# Substitutions in a nanobody against a DUF3343 domain-containing protein

The target is a DUF3343 domain-containing protein from a Clostridia bacterium.

Target sequence: MGERVCLILTFYSSHFAIKLESVCQANDIPGKLIPVPRSISSSCGIALQAEVRDQEIIEQMAKEKGIEIEQVIAYKIEERKSILRSFFSGKSEK

Starting nanobody, numbered sequentially along the chain: QVQLVESGGGLVQVGGSLRLSCVVSGSVSNLLYLGWYRQAPGKRREMVADITRNGRTRYAGSVKGRFTISRDNAKKTSYLQMNNVKPEDTGVYYCRLLGSNPYWGQGTQVTVSS

The predicted pose of the binder on its target:
């Protein structure tokens, strides 16, 4: 469970992203298409969000299916608790 | 030529234990994930557990805490230890190797009786 860190894969074109999501689904590997996070520079606006534990198998499946990956990034997800903590520290309501 | 051979299935009493084994044979260059699936009568085949090459595990919620997957990379073998079995665990258990193409075993029957 990568509750604070996930895997983000970027692509040179959206059809690669769509194809790799489909390969993950067919193999019961968690993965979903998301808009590329603003902090990540990429060639297209669609990324695959996956679990860090699955990096090796996802890269292997992509290679075997001829799916070119641009970047593979371990990405820190903003915690909702962080947001709540910031909210609480800025207000005296409780 | 890749073969997956399951063994260890059979009849087990409710609350009992059973251990399934799956041996992978043939030339396989990437034993990335070894997994177990099951199919109950009238239901779709479902994932039970998988294990990465470096030993990280993932379980279906219905078996978490009762089943344990493990692997022996030297023997190209995965194991599914089934404890505290329930009637809903009855089905055909399939071993899976995820790599260049998904490979499946022939299945082994597990029947949980009261």
């Amino acid at each position: 469970m990568g509750e604070r860190v996930c895997l983000i894969l970027t692509f040179y074109s959206s059809h690669f992203a769509i194809k790799l999501e489909s390969v993950c689904q067919a193999n019961d590997i968690p993965g979903k298409l998301i808009p590329v996070p603003r902090s990540i520079s990429s060639s297209c606006g669609i990324a695959l969000q996956a679990e860090v534990r699955d990096q090796e198998i996802i890269e292997q499946m992509a290679k075997e299916k001829g799916i070119e990956i641009e970047q593979v990034i371990a990405y820190k997800i903003e915690e909702r608790k962080s947001i709540l903590r910031s909210f609480f520290s800025g207000k005296s309501e409780k | 030529q890749v073969q997956l051979v399951e063994s260890g299935g059979g009849l087990v009493q409710v609350g009992g234990s059973l251990r399934l084994s799956c041996v992978v044979s043939g030339s396989v260059s990437n034993l990335l994930y070894l997994g177990w699936y099951r199919q109950a009568p009238g239901k779709r085949r479902e994932m039970v557990a998988d294990i990465t090459r470096n030993g990280r595990t993932r379980y279906a919620g219905s078996v978490k805490g009762r089943f344990t997957i493990s692997r022996d990379n030297a023997k190209k073998t995965s194991y599914l230890q089934m404890n505290n079995v329930k009637p809903e665990d009855t089905g055909v258990y399939y071993c899976r190797l995820l790599g260049s193409n998904p490979y499946w075993g022939q299945g082994t029957q597990v029947t949980v009786s009261s």

All structures and effects on binding described here are computed by a predictive model, and none has been measured.

1. The first candidate carries R58I in the binder's CDR2 and is predicted to bind much worse than the starting design. Binder R58 forms salt bridges with target E51 and D54 and lies against target P30 and R53, despite the latter's like charge. Isoleucine is short and uncharged, and no reliable binding pose emerges, probably because the acidic pair loses its partner. The starting design remains the current lead.

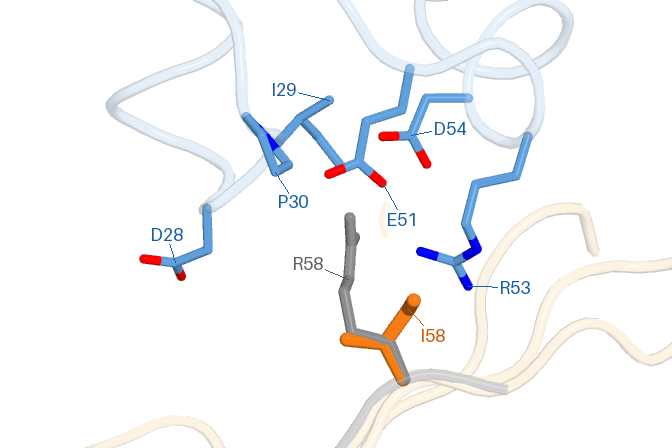
R58I is overlaid on the earlier pose, with the old side chain in gray, the new one in orange and target residues, including P30, E51, R53 and D54, in blue. These views use one predicted model apiece and draw its polar contacts as dashes; the text goes by what most predictions agree on, which may be fewer bonds.

2. With T52Y in CDR2, computed binding goes down. Binder T52 only grazes target R53, so there is little contact to lose, yet the candidate cannot be placed with confidence. A tyrosine ring may be too bulky for this spot.

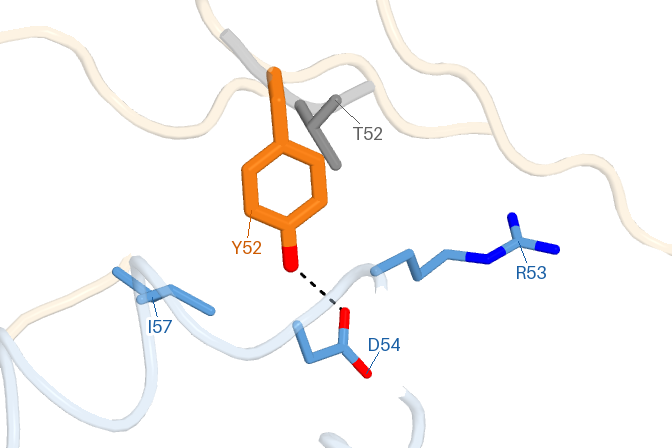
T52Y is shown with target R53, D54 and I57.

3. R53I, also in CDR2, is expected to reduce affinity. The binder's R53 makes a salt bridge with target E56, which a hydrocarbon side chain cannot reproduce. The binding pose becomes uncertain, suggesting that this charge pair helps hold the loop against the target.

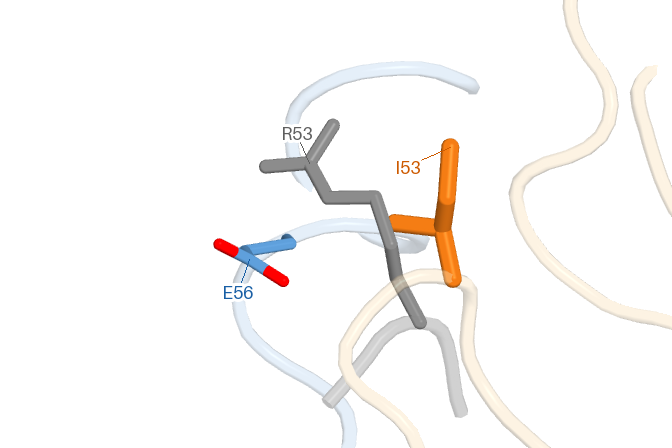
Binder substitution R53I is shown with target E56.

4. This candidate combines Y33E in CDR1, R58W in CDR2 and R96F in CDR3, and the modelled interface deteriorates sharply. In the current lead, binder Y33 rests on target I29 and I57 and hydrogen-bonds to target D54 and the backbone of target R53. Binder R96 hydrogen-bonds to target N27 and pairs with target D28. Removing both arginines while adding an acid near D54 plausibly spoils the charge match, but no dependable pose results and the individual effects cannot be separated.

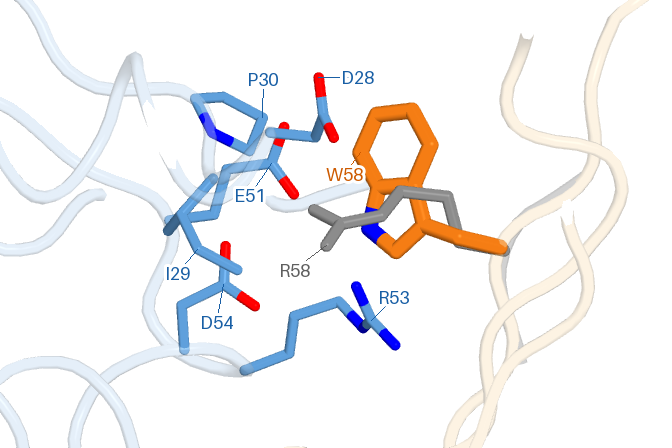
R58W is overlaid on the earlier pose beside target P30, E51, R53 and D54.

5. With R58F alone, predicted affinity is far lower. Phenylalanine offers a broad surface that could in principle cover target P30, but it has no charge for target E51 and D54. The complex is poorly defined, so bulk appears to be no replacement for arginine's salt bridges.

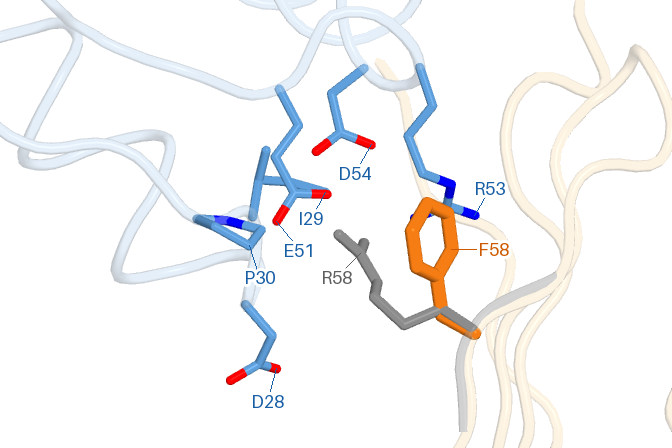
R58F is overlaid on the earlier pose near target P30, E51, R53 and D54.

6. L98M in CDR3 leaves computed binding about the same. Binder L98 sits against target N27, I29 and I57, whereas methionine only brushes N27 and I57. The position seems to tolerate a more flexible hydrophobic side chain without benefiting from it, and leucine stays.

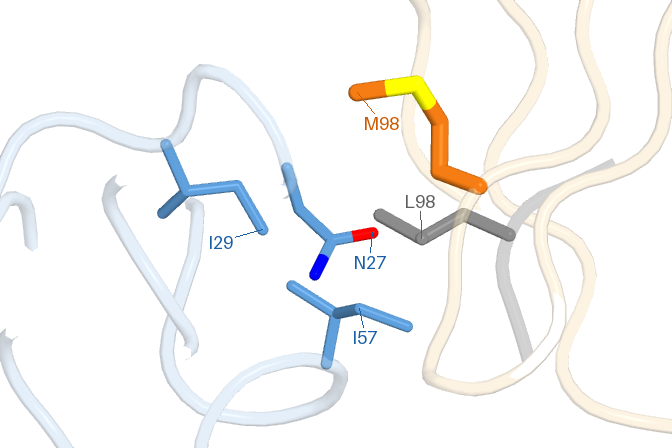
L98M is shown with target N27, I29 and I57.

7. R96L in CDR3 is expected to reduce affinity greatly. Leucine can supply neither arginine's hydrogen bond to target N27 nor its salt bridge to target D28, and the candidate has no trustworthy pose. This polar patch apparently needs a polar, positively charged partner.

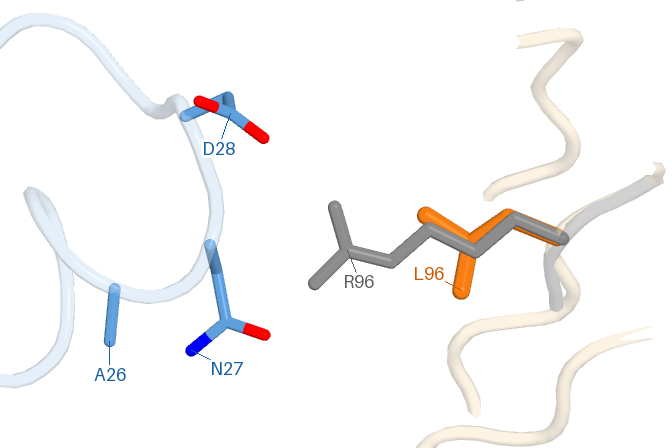
R96L is overlaid on the earlier pose beside target A26, N27 and D28.

8. The candidate with R58N in CDR2 is predicted to bind worse. Asparagine can form hydrogen bonds, but it is neutral and probably too short to engage target E51 and D54 as arginine does. The binder's placement is again uncertain.

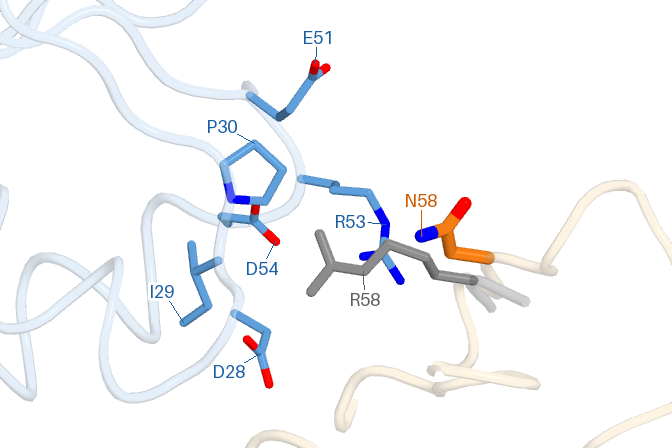
R58N is shown with target P30, E51, R53 and D54.

9. When R53K and R58F in CDR2 are combined with S100R in CDR3, computed binding falls steeply. The original residues reach target E56, the E51 and D54 pair, and E64, respectively, and no reliable pose shows what their replacements do. R58F alone causes a large predicted loss, so this result says little about the other two substitutions.

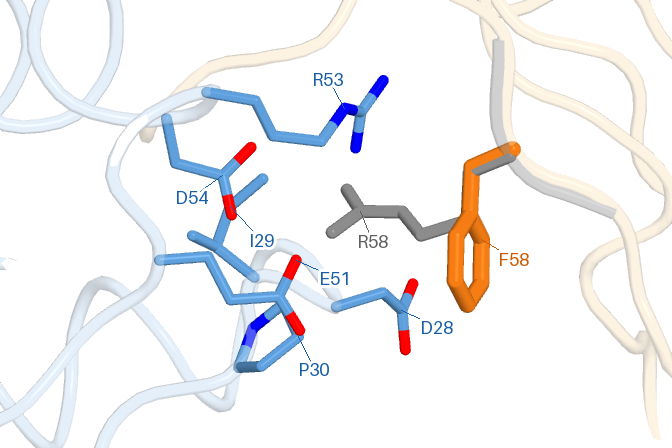
The R58F substitution of this candidate is overlaid on the earlier pose with target P30, E51, R53 and D54.

10. R56D in CDR2 is predicted to bind better. Binder R56 hydrogen-bonds to target R53 through its backbone. Aspartate keeps that bond, settles against the target arginine and forms a salt bridge with it, so complementary charge is the likely source of the gain. Elsewhere, the backbone of binder G99 gains a hydrogen bond to target N27, binder S100 gains one to the backbone of target M61, and binder L98 loses its packing against N27. This candidate becomes the current lead.

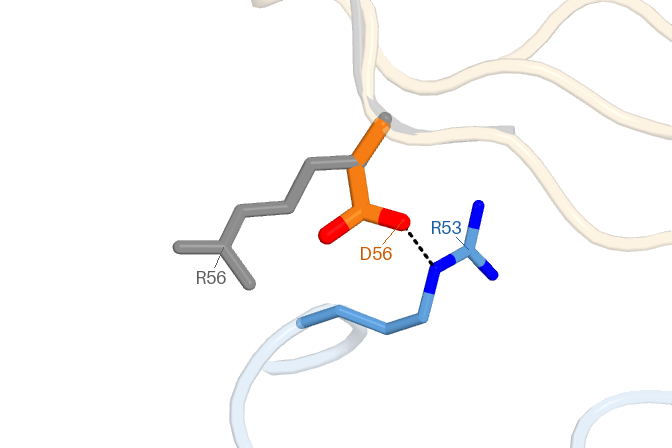
R56D is shown with target R53.

11. With R96D in CDR3 added to the new lead, predicted affinity is much lower. Binder R96 here hydrogen-bonds to target N27 and the backbone of target A26, and forms a salt bridge with target D28. Aspartate would set one negative charge against another, and no clear pose is found. Since leucine also fares badly, losing arginine probably matters even without that repulsion.

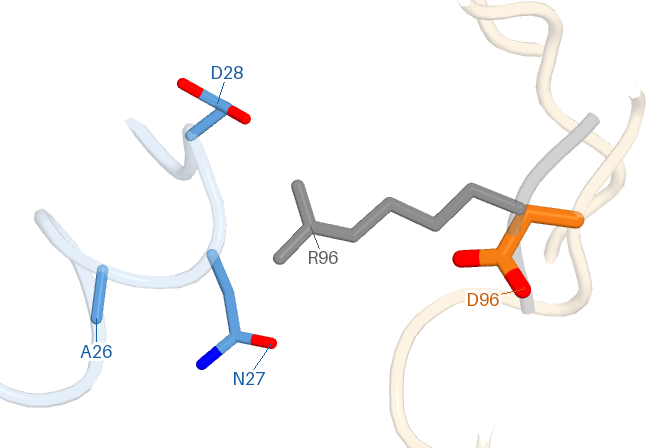
R96D is shown with target A26, N27 and D28.

12. R58N is tried again, now alongside D56, and the modelled interface deteriorates severely. Asparagine gives up the salt bridges to target E51 and D54, and the binding pose is left unresolved. The new charge pair at binder position 56 does not appear to compensate.

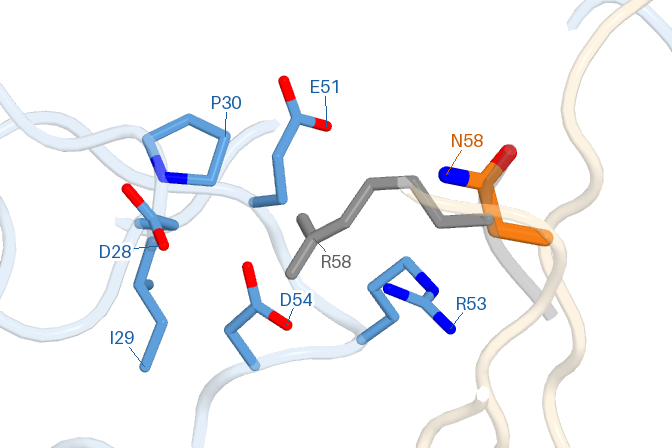
R58N is shown among target P30, E51, R53 and D54.

13. Y33L in CDR1 is expected to enhance affinity. In the current lead, tyrosine hydrogen-bonds to target D54 and to the backbone of target R53 and D54, while leaning on D54 and I57. Leucine trades these interactions for contact with target I29 and I57, a nonpolar pair that may suit an aliphatic side chain. The predicted gain comes even though binder R96 loses its bond to the target A26 backbone, L98 its contact with target I29, and G99 its bond to target N27. Y33L is carried forward with R56D.

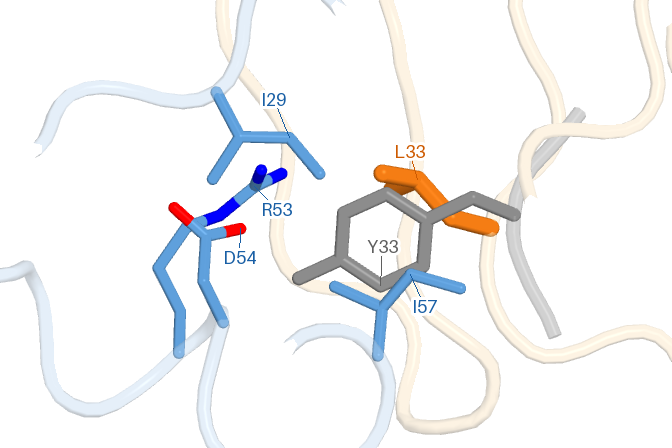
Y33L is shown with target I29, R53, D54 and I57.

14. With L34Y in CDR1, computed binding goes up. Neither side chain makes lasting contact with the target, so any effect is presumably indirect. Binder R96 gains a hydrogen bond to the backbone of target N27, and binder L98 regains target N27 and I29. Meanwhile, binder L33 loses its packing against target I29 and I57, and binder S100 its backbone bond to target E64. These mixed shifts do not clearly explain the result. L34Y joins the current lead.

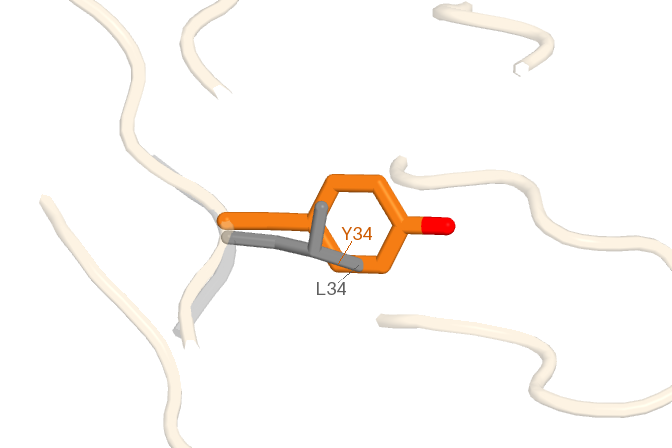
L34Y is shown with no target residue close enough to be drawn.

15. The next candidate combines T57A in CDR2 with G99S and S100G in CDR3, and the modelled interface improves. Before and after, binder position 57 only skims target R53, and position 99 only skims target I57 and Q60. Binder S100 rests against target Q60 and E64, whereas glycine lightly touches I57, Q60, M61 and E64. Moving the flexible glycine may help the loop fit this helix, but the contacts offer no firm explanation and no single substitution can take the credit. All three enter the current lead.

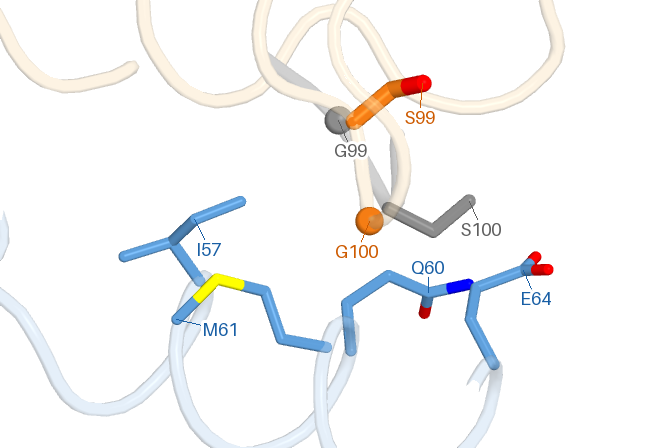
S100G and G99S are shown with target I57, Q60, M61 and E64.

16. After N30D in CDR1, predicted affinity is essentially unchanged. Binder N30 makes only glancing contact with target Q60, and aspartate has no persistent partner. The position seems too peripheral for the added charge to matter, and the substitution is not kept.

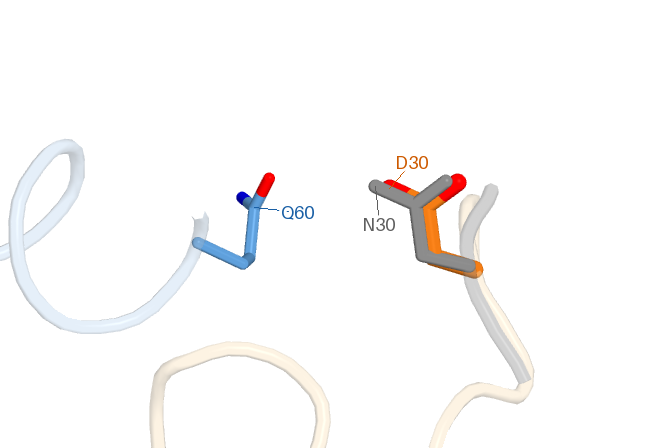
N30D is shown with target Q60.

17. N101D in CDR3 is predicted to bind about as well as the current lead. Binder N101 just reaches target E64 and K65. Aspartate adds a backbone hydrogen bond to E64 but also brings its negative charge close to that glutamate, and the two effects may cancel. Asparagine is retained.

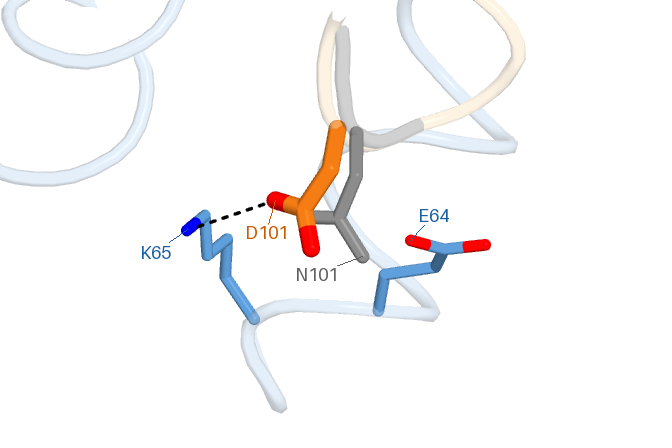
N101D is shown with target E64 and K65.

The best design overall is candidate 15, which carries Y33L, L34Y, R56D, T57A, G99S and S100G. It is predicted to bind far better than the starting nanobody, and its interface is modelled with confidence.

Final sequence: QVQLVESGGGLVQVGGSLRLSCVVSGSVSNLLLYGWYRQAPGKRREMVADITRNGDARYAGSVKGRFTISRDNAKKTSYLQMNNVKPEDTGVYYCRLLSGNPYWGQGTQVTVSS

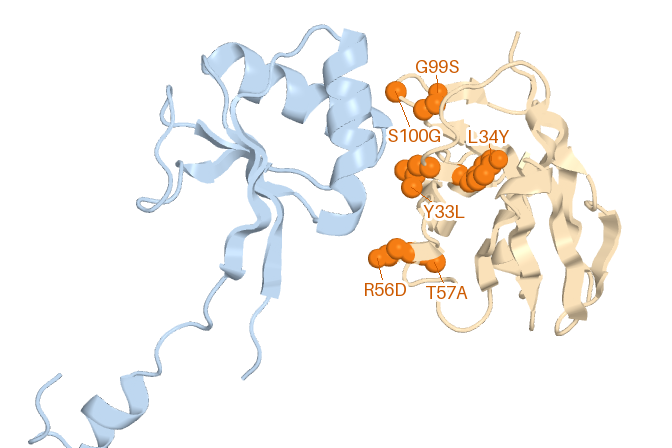
The final complex is shown with the target in pale blue, the binder in pale orange and the side chains that differ from the start as orange spheres.

Against this target, the predictions favor matching charges site by site. The surface is largely acidic, and it calls for arginine at binder position 58, facing target E51 and D54, and at binder position 53, facing target E56. Arginine is also favored at position 96, although in the final model it bonds to the backbone of target N27 and its earlier salt bridge to D28 is no longer evident. Target R53 calls for the opposite charge, supplied by binder D50 and D56, with the small T52 alongside.

Nonpolar contact comes from binder L32, against target E56, I57 and Q60, and from binder L98, against target N27, I29 and I57. Framework Y37 adds a hydrogen bond to target D28. The roles of L32, Y37 and D50 rest on modelled contacts alone, since none is varied. The predictions also favor leucine at binder position 33, tyrosine at 34, and A57, S99 and G100 as a set. They argue against replacing binder R58 or R96, putting a hydrophobic residue in place of binder R53, or introducing a bulky ring at position 52, and they show no benefit from an acid at position 30 or 101.